# A helical minibinder against the ribosomal silencing factor RsfS

The starting design is a 75-residue minibinder that lays its third and fourth helices against RsfS from Shigella flexneri. All structures and binding outcomes described here are predicted by computation, and none comes from an experiment.

Target sequence: MQGKALQDFVIDKIDDLKGQDIIALDVQGKSSITDCMIICTGTSSRHVMSIADHVVQESRAAGLLPLGVEGENSADWIVVDLGDVIVHVMQEESRRLYELEKLWS

Starting binder sequence: SLEEAFRLSEDEDATVQEYIEALETIAEALEGISKERSELTRKMAEFLKEMKEKGAGLARLVGRIYIRIAKKMAQ

Predicted complex (target, then binder):
Amino acid sequence: MQGKALQDFVIDKIDDLKGQDIIALDVQGKSSITDCMIICTGTSSRHVMSIADHVVQESRAAGLLPLGVEGENSADWIVVDLGDVIVHVMQEESRRLYELEKLWS
Amino acid sequence: SLEEAFRLSEDEDATVQEYIEALETIAEALEGISKERSELTRKMAEFLKEMKEKGAGLARLVGRIYIRIAKKMAQ
């Protein structure tokens, strides 16, 4: 599972746990490379952790082992690297502070 | 070197500063190929500088991801 199918899968799993303000950003815009970054908001550390864990566990069940997961100890911002798709699960304060969306807009 | 910078996408033990320098090296190489890709790569390096305070594990994972993306842009 890769590319658009992986993007749709990840969005569905975030929606399963009611992740908020989900956006998908094309990382390269002008190339044929189709890497995607998905950013969503969790309402608490527990919610951020739950969303990230659901994405990881469902990805594993579908046969895609994450290449990396970081941020779980504080859970104000967790990154899940799925290769073609990079998932950012953030609390509102962290999302506003780092303005990650501006980097890729 | 550019080849050394590209290898850092697989180096889980590199420092955040090494990832930043790798991104800057790749951005320089991209200047002759695509101004837009070079500019994005420099912005990735600047963002990683801001992330240093967040925590070494998170910043290092993001650094590896960014180098992997920048490497694809240079091909």
């Amino acid at each position: 599972m890769q590319g658009k199918a992986l993007q749709d899968f990840v969005i569905d799993k975030i929606d399963d746990l009611k992740g908020q303000d989900i956006i998908a950003l094309d990382v390269q815009g002008k190339s044929s490379i189709t890497d995607c970054m998905i950013i969503c908001t969790g309402t608490s550390s527990r919610h951020v952790m739950s969303i990230a864990d659901h994405v990881v566990q469902e990805s594993r069940a579908a046969g895609l082992l994450p290449l990396g997961v970081e941020g779980e100890n504080s859970a104000d911002w967790i990154v899940v690297d799925l290769g073609d798709v990079i998932v950012h699960v953030m609390q509102e304060e962290s999302r506003r502070l780092y303005e990650l969306e501006k980097l890729w807009s | 070197s550019l080849e050394e910078a590209f290898r850092l996408s697989e180096d889980e033990d590199a420092t955040v500063q090494e990832y930043i320098e790798a991104l800057e090296t790749i951005a320089e190489a991209l200047e002759g190929i695509s101004k837009e890709r070079s500019e994005l790569t420099r912005k990735m390096a600047e963002f990683l500088k801001e992330m240093k305070e967040k925590g070494a594990g998170l910043a290092r994972l993001v650094g590896r991801i960014y180098i992997r993306i920048a490497k694809k842009m240079a091909q």

The binder's Met44, Phe47, Met51 and Tyr66 cover a hydrophobic patch formed by target Trp77, Tyr98, Leu100, Leu103 and Trp104. Binder Leu58, Leu61 and Ile65 lie along the target's strands, while Ile69 and Met73 reach a target loop at Val27 and Gln28. Salt bridges join binder Glu36, Lys54, Arg68 and Lys72 to target Lys30, Asp76, Asp81 and Asp35, respectively.

Each round makes substitutions in the best binder so far, called the baseline, and is judged against it.

## Round 1: Ser9Asp/Tyr19Phe/Tyr66Phe/Met73Leu

Ser9Asp/Tyr19Phe/Tyr66Phe/Met73Leu is predicted to destabilize the complex greatly. Without its hydroxyl, the binder's ring at 66 keeps target Leu103 but leaves Trp104, as does binder Met44. Leu73 only grazes the target loop, and positions 9 and 19 make no lasting contact. Uncovering the tryptophan may be costly, though no single substitution can be blamed.

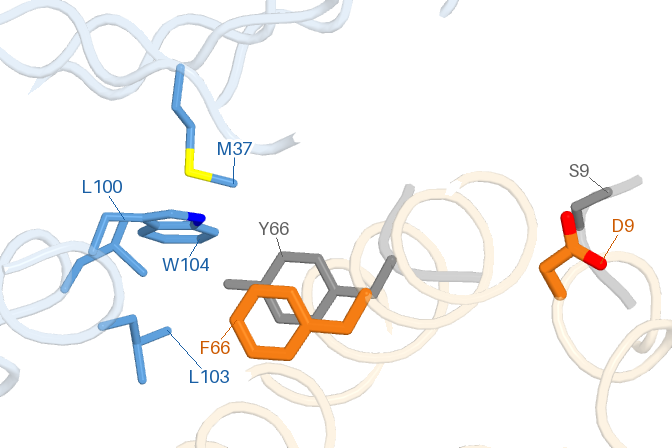
Tyr66Phe and Ser9Asp, with old side chains in gray, new ones in orange, and target Met37, Leu100, Leu103 and Trp104 in blue. The close-ups each come from a single predicted structure, whose polar contacts are dashed; the discussion ignores those that don't recur across predictions.

## Round 2: Phe47Tyr/Leu61Tyr/Tyr66Val/Lys72Ile

With Phe47Tyr/Leu61Tyr/Tyr66Val/Lys72Ile, the design is predicted to bind far worse. The pose shifts, and although both new tyrosines find backbone hydrogen bonds, Tyr47 loses target Trp77 and Tyr61 loses target Val79. The small Val66 scarcely reaches target Leu103, and Ile72 cannot form a salt bridge with target Asp35. The new polar contacts appear a poor exchange for these losses.

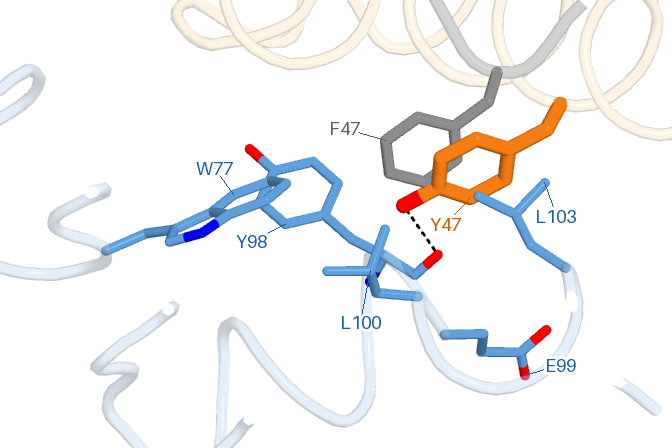
Phe47Tyr beside target Trp77, Tyr98, Leu100 and Leu103.

## Round 3: Arg37Lys/Met73Tyr

Arg37Lys/Met73Tyr is predicted to be severely damaging. In the baseline, Arg37 brushes target Lys30 and Ser31, and Met73 rests on target Gln28. The variant cannot be placed reliably on the target, so contacts do not explain the result.

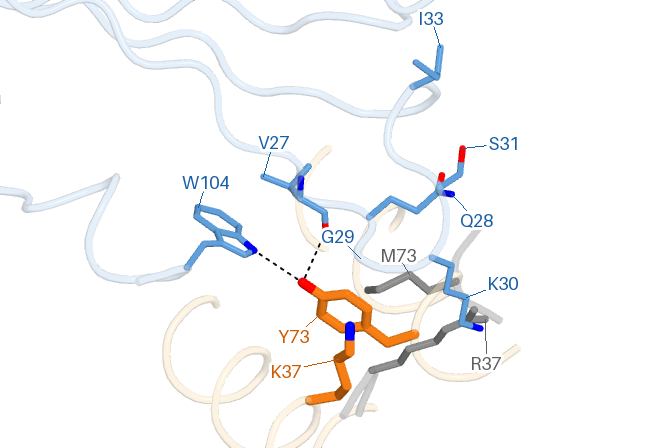
Met73Tyr and Arg37Lys with target Val27, Gln28, Lys30 and Trp104.

## Round 4: Ile65Arg/Ile69Leu

The pair Ile65Arg/Ile69Leu is predicted to bind much worse. Baseline Ile65 sits against target Asp81 and Ile86, and Ile69 against target Val27, but the variant has no trustworthy pose. A long, charged arginine may fit poorly in the space of a compact hydrophobic residue, even near an aspartate, though its effect is not isolated.

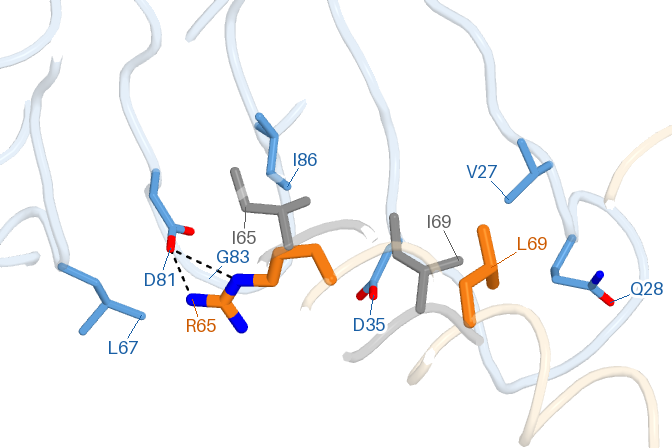
Ile65Arg and Ile69Leu near target Val27, Asp35, Asp81 and Ile86.

## Round 5: Phe47Arg/Gly57Asn

Phe47Arg/Gly57Asn is predicted to destabilize the complex strongly. Binder Phe47 normally nestles among target Trp77, Tyr98, Leu100 and Leu103, whereas Gly57 only skims target Glu70. The new arrangement is uncertain, but putting a charge into that hydrophobic cluster is the likelier cause.

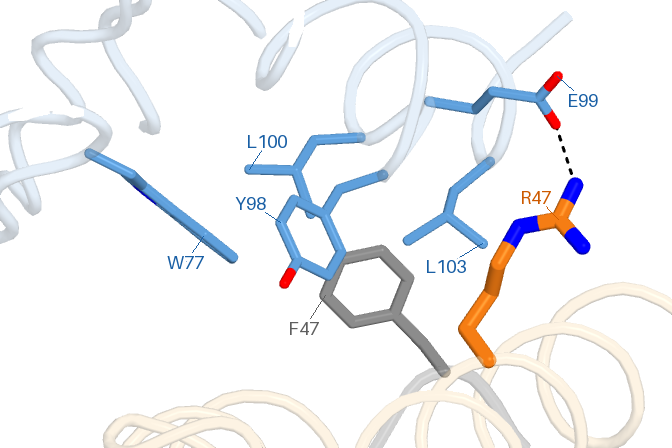
Phe47Arg with target Trp77, Tyr98, Leu100 and Leu103.

## Round 6: Tyr66Phe/Met73Leu

Tyr66Phe/Met73Leu, half of the first round's set, is predicted to be highly damaging by itself. Phe66 meets target Met37 and Leu103, and Leu73 meets target Val27 and Gln28. Yet binder positions 44 and 66 again lose target Trp104, and Lys54 loses its bridge to target Asp76, as it also does in round 1. The substitutions at 9 and 19 are thus not needed for a large loss.

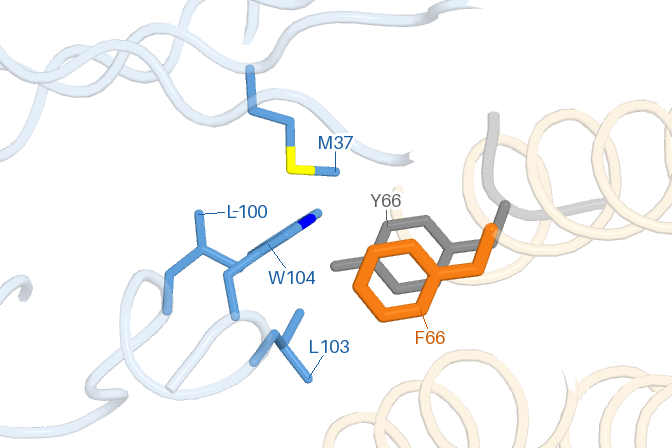
Tyr66Phe among target Met37, Leu100, Leu103 and Trp104.

## Round 7: Phe6Leu/Lys54Arg

The Phe6Leu/Lys54Arg variant is predicted to bind worse, leaving the starting design as the baseline. Arg54 lies against target Leu97 and Tyr98 without the lysine's salt bridge to target Asp76, and binder Ile69 slips off target Val27. Position 6 is outside the interface. Conserving a charge does not necessarily conserve its pairing.

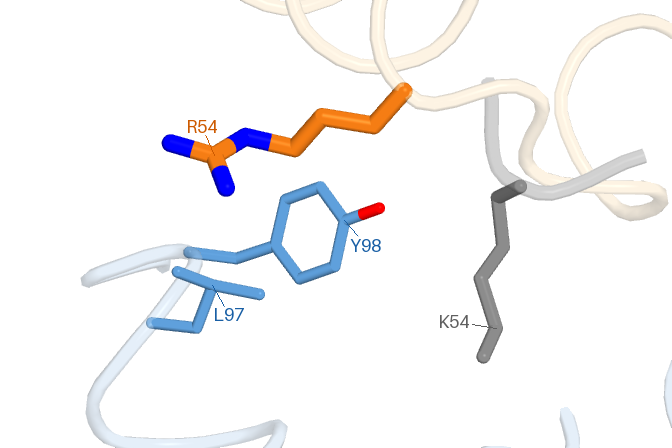
Lys54Arg near target Leu97 and Tyr98, with the old binder overlaid on the new pose.

## Round 8: Gly55Lys/Leu58Ile

Gly55Lys/Leu58Ile is predicted to stabilize the complex, and both substitutions enter the baseline. Where the loop glycine has no lasting contact, Lys55 hydrogen-bonds to target Ser74, leans on target Tyr98 and takes over the bridge to target Asp76 from binder Lys54. Ile58 keeps target Glu70, Trp77 and Val79 and adds Gly71. Position 55 may be the better place from which to reach the aspartate.

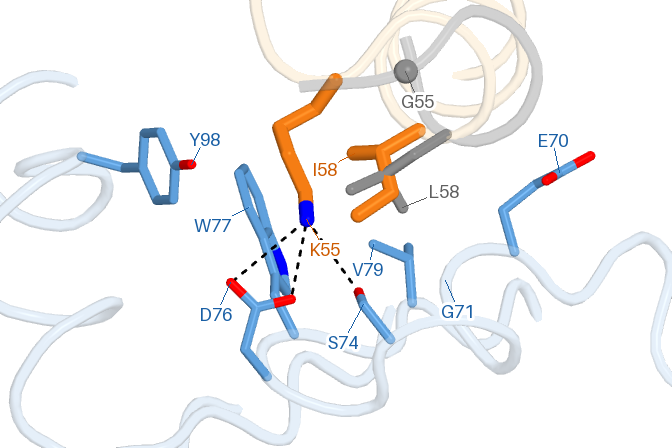
Leu58Ile and Gly55Lys with target Glu70, Ser74, Asp76, Trp77 and Tyr98.

## Round 9: Glu50Arg/Met73Tyr

Glu50Arg/Met73Tyr is predicted to be advantageous and is carried forward. Neither old residue holds the target steadily in this baseline. Arg50 now hydrogen-bonds to the backbone of target Tyr98, while Tyr73 bonds to that of target Val27 and rests on Gln28. Binder Arg37 also gains a backbone bond to target Gln28. Since Met73Tyr was part of the damaging pair in round 3, its value seems to depend on the surrounding sequence.

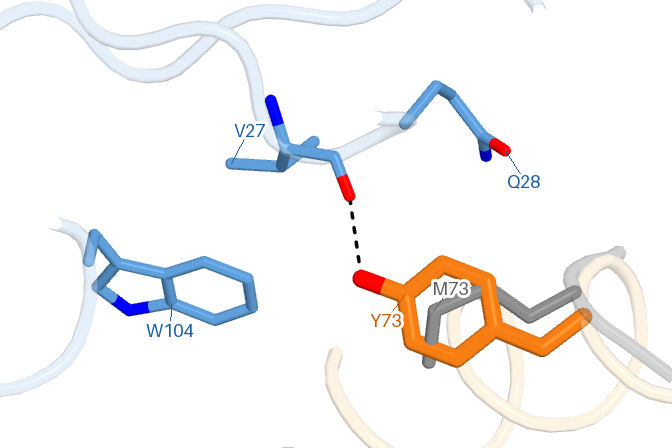
Met73Tyr beside target Val27, Gln28 and Trp104.

## Round 10: Leu8Lys/Tyr66Phe

Leu8Lys/Tyr66Phe is predicted to destabilize the complex. Phe66 trades target Trp104 for Leu100, and binder Ile58 and Val62 lose target Val79. Leaving the tryptophan again accompanies a setback, although Lys8, which has no steady target contact, could also disturb the binder's own fold.

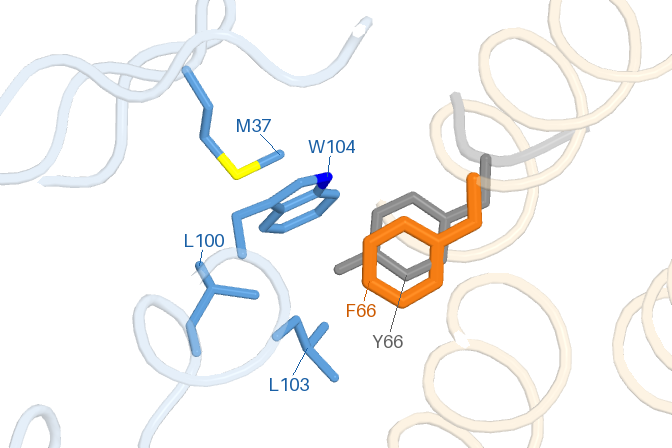
Tyr66Phe with target Met37, Leu100, Leu103 and Trp104.

## Round 11: Tyr19Asp/Ile58Pro/Tyr66Phe/Tyr73Met

Tyr19Asp/Ile58Pro/Tyr66Phe/Tyr73Met is predicted to be tolerated, with no gain to carry forward. Pro58 keeps the isoleucine's contacts, perhaps because proline is easily accommodated near the start of a helix, and position 19 stays clear of the target. Phe66 loses target Trp104, Met73 moves to target Ser31 and Ile33, and binder Lys55 loses its salt bridge. The contacts do not explain why these losses cost so little.

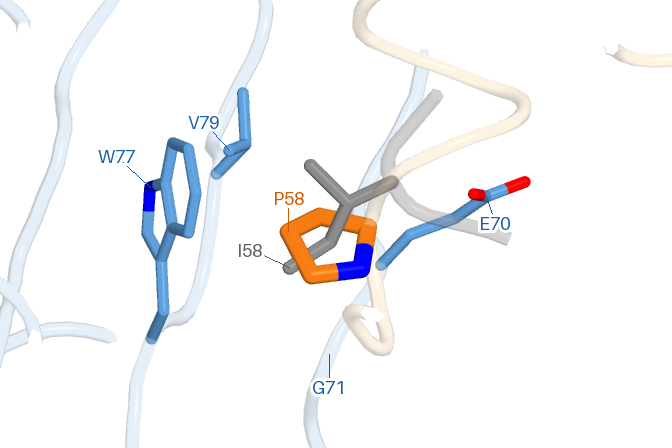
Ile58Pro against target Glu70, Gly71, Trp77 and Val79.

## Round 12: Arg37His/Met51Tyr/Ile58Tyr/Arg68Tyr

With Arg37His/Met51Tyr/Ile58Tyr/Arg68Tyr, binding is predicted to be far worse, and no dependable pose emerges. The set removes the binder arginines that engage target Gln28, Asp81 and Gly83, and puts bulky rings at two positions bordering target Trp77. Crowding and lost polar contacts are both plausible causes.

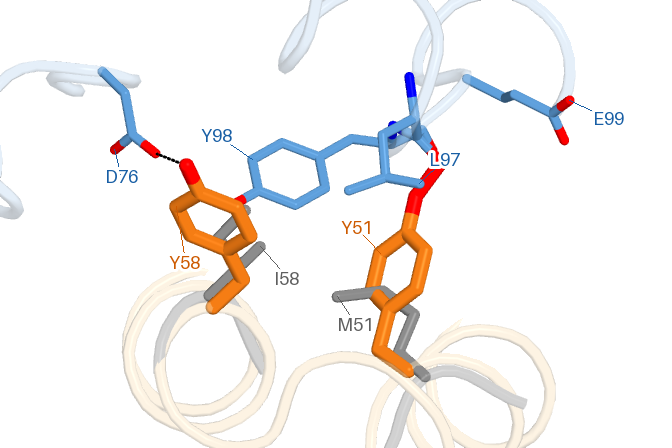
Ile58Tyr and Met51Tyr with target Asp76, Leu97, Tyr98 and Glu99, the old binder superimposed on the new pose.

## Round 13: Arg68Tyr/Ile69Val

Arg68Tyr/Ile69Val is predicted to be very damaging. Arg68 pairs with target Asp81 and bonds to the backbone of Gly83, whereas Tyr68 only brushes target Gln28 and Asp35. Val69 keeps target Val27 and adds Trp104, but binder Leu61 loses target Val69 and Val79. Binder Arg64 picks up the aspartate, apparently without making up for the original bridge and the packing nearby.

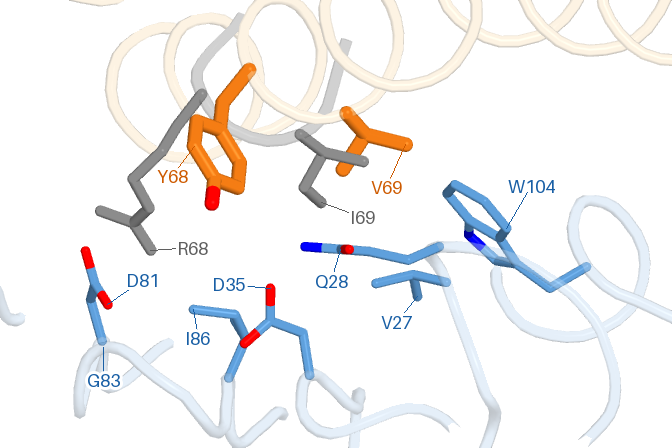
Ile69Val and Arg68Tyr near target Val27, Asp35, Asp81, Gly83 and Trp104.

## Round 14: Glu12Pro/Arg37Lys/Tyr66Phe/Ile67Val

Glu12Pro/Arg37Lys/Tyr66Phe/Ile67Val is predicted to bind slightly better and becomes the baseline. This time Phe66 gains target Leu100 while keeping both Leu103 and Trp104. Lys37 gives up the backbone bond to target Gln28, binder Tyr73 settles against target Val27, and positions 12 and 67 have no steady target contact. Fuller coverage of the hydrophobic patch may help, but the small gain belongs to the whole set.

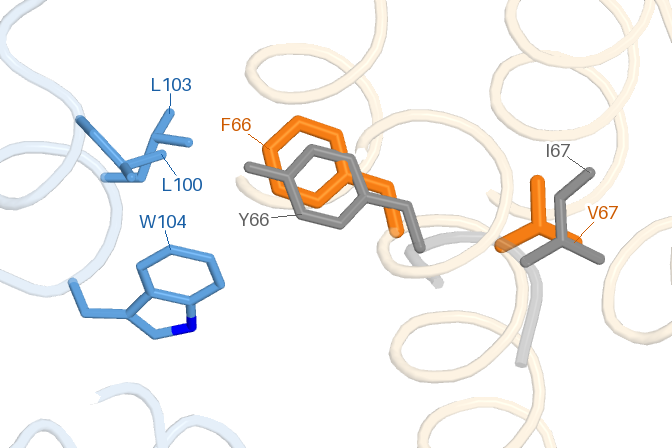
Tyr66Phe and Ile67Val with target Leu100, Leu103 and Trp104.

## Round 15: Glu4Phe/Ser9Asp/Lys43Arg/Ile58Pro

Glu4Phe/Ser9Asp/Lys43Arg/Ile58Pro is predicted to leave binding about unchanged and is not adopted. Positions 4 and 9 lie off the interface, and Arg43, like the lysine, hardly reaches target Leu103. Pro58 adds target Val79, while binder Lys55 loses its bridge to target Asp76, as it does alongside this proline in round 11. Gains and losses may cancel.

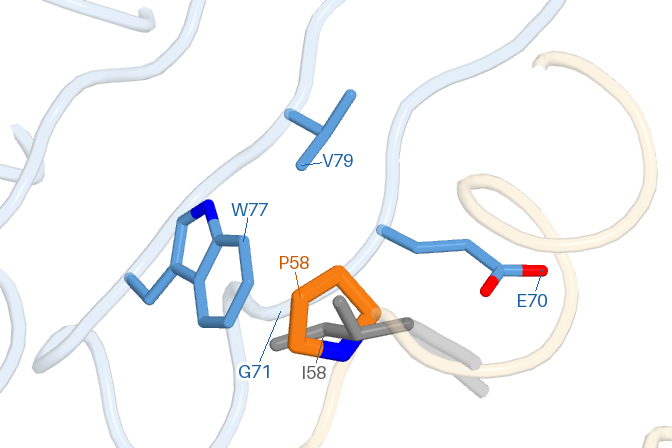
Ile58Pro beside target Glu70, Gly71, Trp77 and Val79.

## Round 16: Met44Leu/Leu61His/Phe66Trp/Ile69Leu

Met44Leu/Leu61His/Phe66Trp/Ile69Leu is predicted to be damaging. Binder Leu44, Trp66 and Leu69 retain their predecessors' partners. His61, however, leaves target Gly68, Val69 and Val79 and hydrogen-bonds to Asp81, which loses its contacts with binder Ile65 and Arg68. The histidine may both weaken the strand packing and compete with the salt bridge.

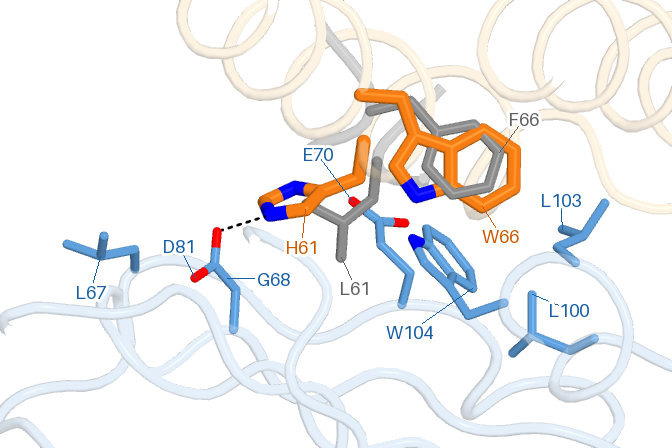
Leu61His and Phe66Trp with target Glu70, Asp81, Leu100, Leu103 and Trp104.

## Round 17: Lys43Arg/Tyr73Met

Lys43Arg/Tyr73Met is predicted to destabilize the complex slightly. Met73 still touches target Gln28 but lacks the tyrosine's hydrogen bonds to target Trp104 and the Val27 backbone. Arg43 gains a bond to the backbone of target Leu103, which may offset part of the loss.

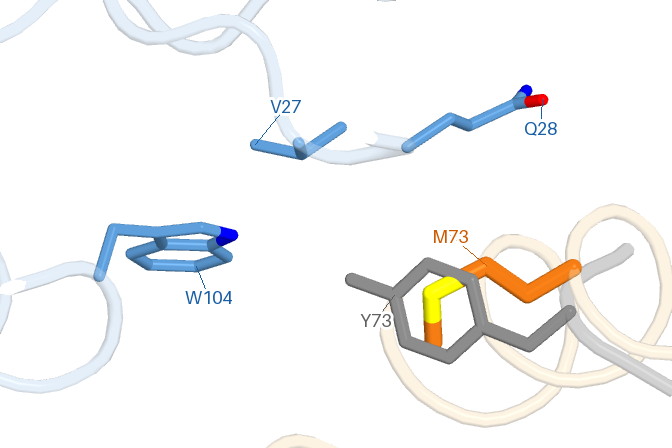
Tyr73Met beside target Val27, Gln28 and Trp104.

## Round 18: Lys43Arg/Lys55Gly

The Lys43Arg/Lys55Gly variant is predicted to bind worse. Arg43 again bonds to the backbone of target Leu103, but restoring glycine at 55 removes the bridge to target Asp76 and may loosen the binder's loop. Other variants carrying Arg43 lose little or nothing, which points to Lys55Gly as the likelier cause.

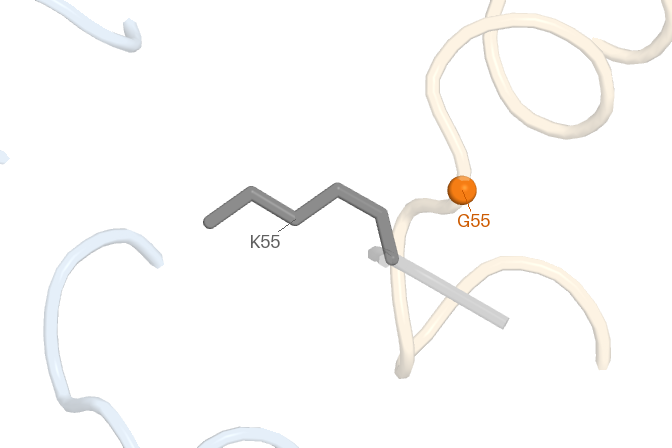
Lys55Gly, with the old binder overlaid on the new pose and no target residue near enough to draw.

## Round 19: Gly57Arg/Tyr73His

Gly57Arg/Tyr73His is predicted to be roughly neutral, so the baseline stands. His73 keeps the bond to the backbone of target Val27 and forms one to target Gln28 in place of Trp104. Arg57 lies against target Glu70. Another ring able to donate a hydrogen bond seems an adequate stand-in for the tyrosine.

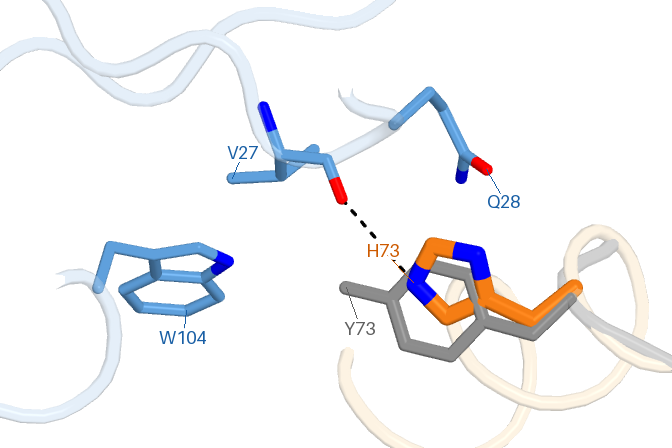
Tyr73His beside target Val27, Gln28 and Trp104.

## The final design

The best design is the baseline from round 14, which is predicted to bind far better than the start and has a confidently modelled interface. It carries Glu12Pro/Arg37Lys/Glu50Arg/Gly55Lys/Leu58Ile/Tyr66Phe/Ile67Val/Met73Tyr.

Final binder sequence: SLEEAFRLSEDPDATVQEYIEALETIAEALEGISKEKSELTRKMAEFLKRMKEKKAGIARLVGRIFVRIAKKYAQ

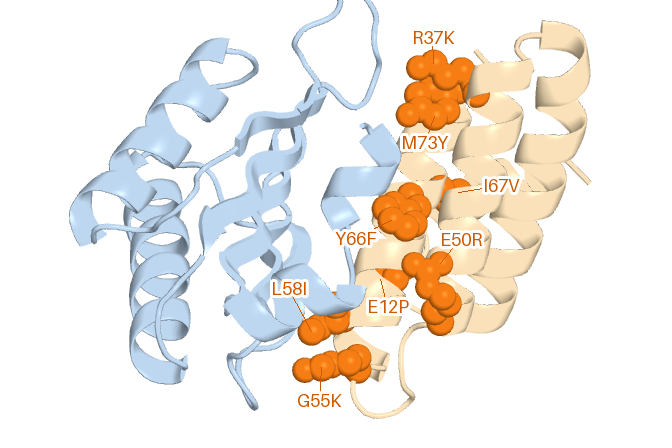
The final complex, with the target in pale blue, the binder in pale orange and side chains that differ from the start as orange spheres.

## What RsfS wants from a binder

The predictions favor a hydrophobic center, with binder Leu40, Met44, Phe47, Met51 and an aromatic residue at 66 covering target Trp77, Tyr98, Leu100, Leu103 and Trp104. Tyrosine or phenylalanine can serve at 66, although phenylalanine accompanies a gain only when it keeps target Trp104. Along the target's strands, nonpolar side chains are preferred: isoleucine or proline at binder position 58, leucine at 61 and isoleucine at 65. Binder Ile69 extends this surface to target Val27.

Around that center, the favored design sets Lys55, Arg68 and Lys72 opposite target Asp76, Asp81 and Asp35. A hydrogen-bonding ring at binder position 73, tyrosine or histidine, suits the backbone of target Val27, though its advantage over methionine can be small.

Because every round combines substitutions, these preferences are inferences. The predictions argue against arginine at binder positions 47 and 65, polar rings at 61, a small residue at 66, tyrosines at 51 and 58 together, a return to glycine at 55, and loss of the positive charge at 68 or 72. They also disfavor new hydrogen bonds that come at the expense of the central packing.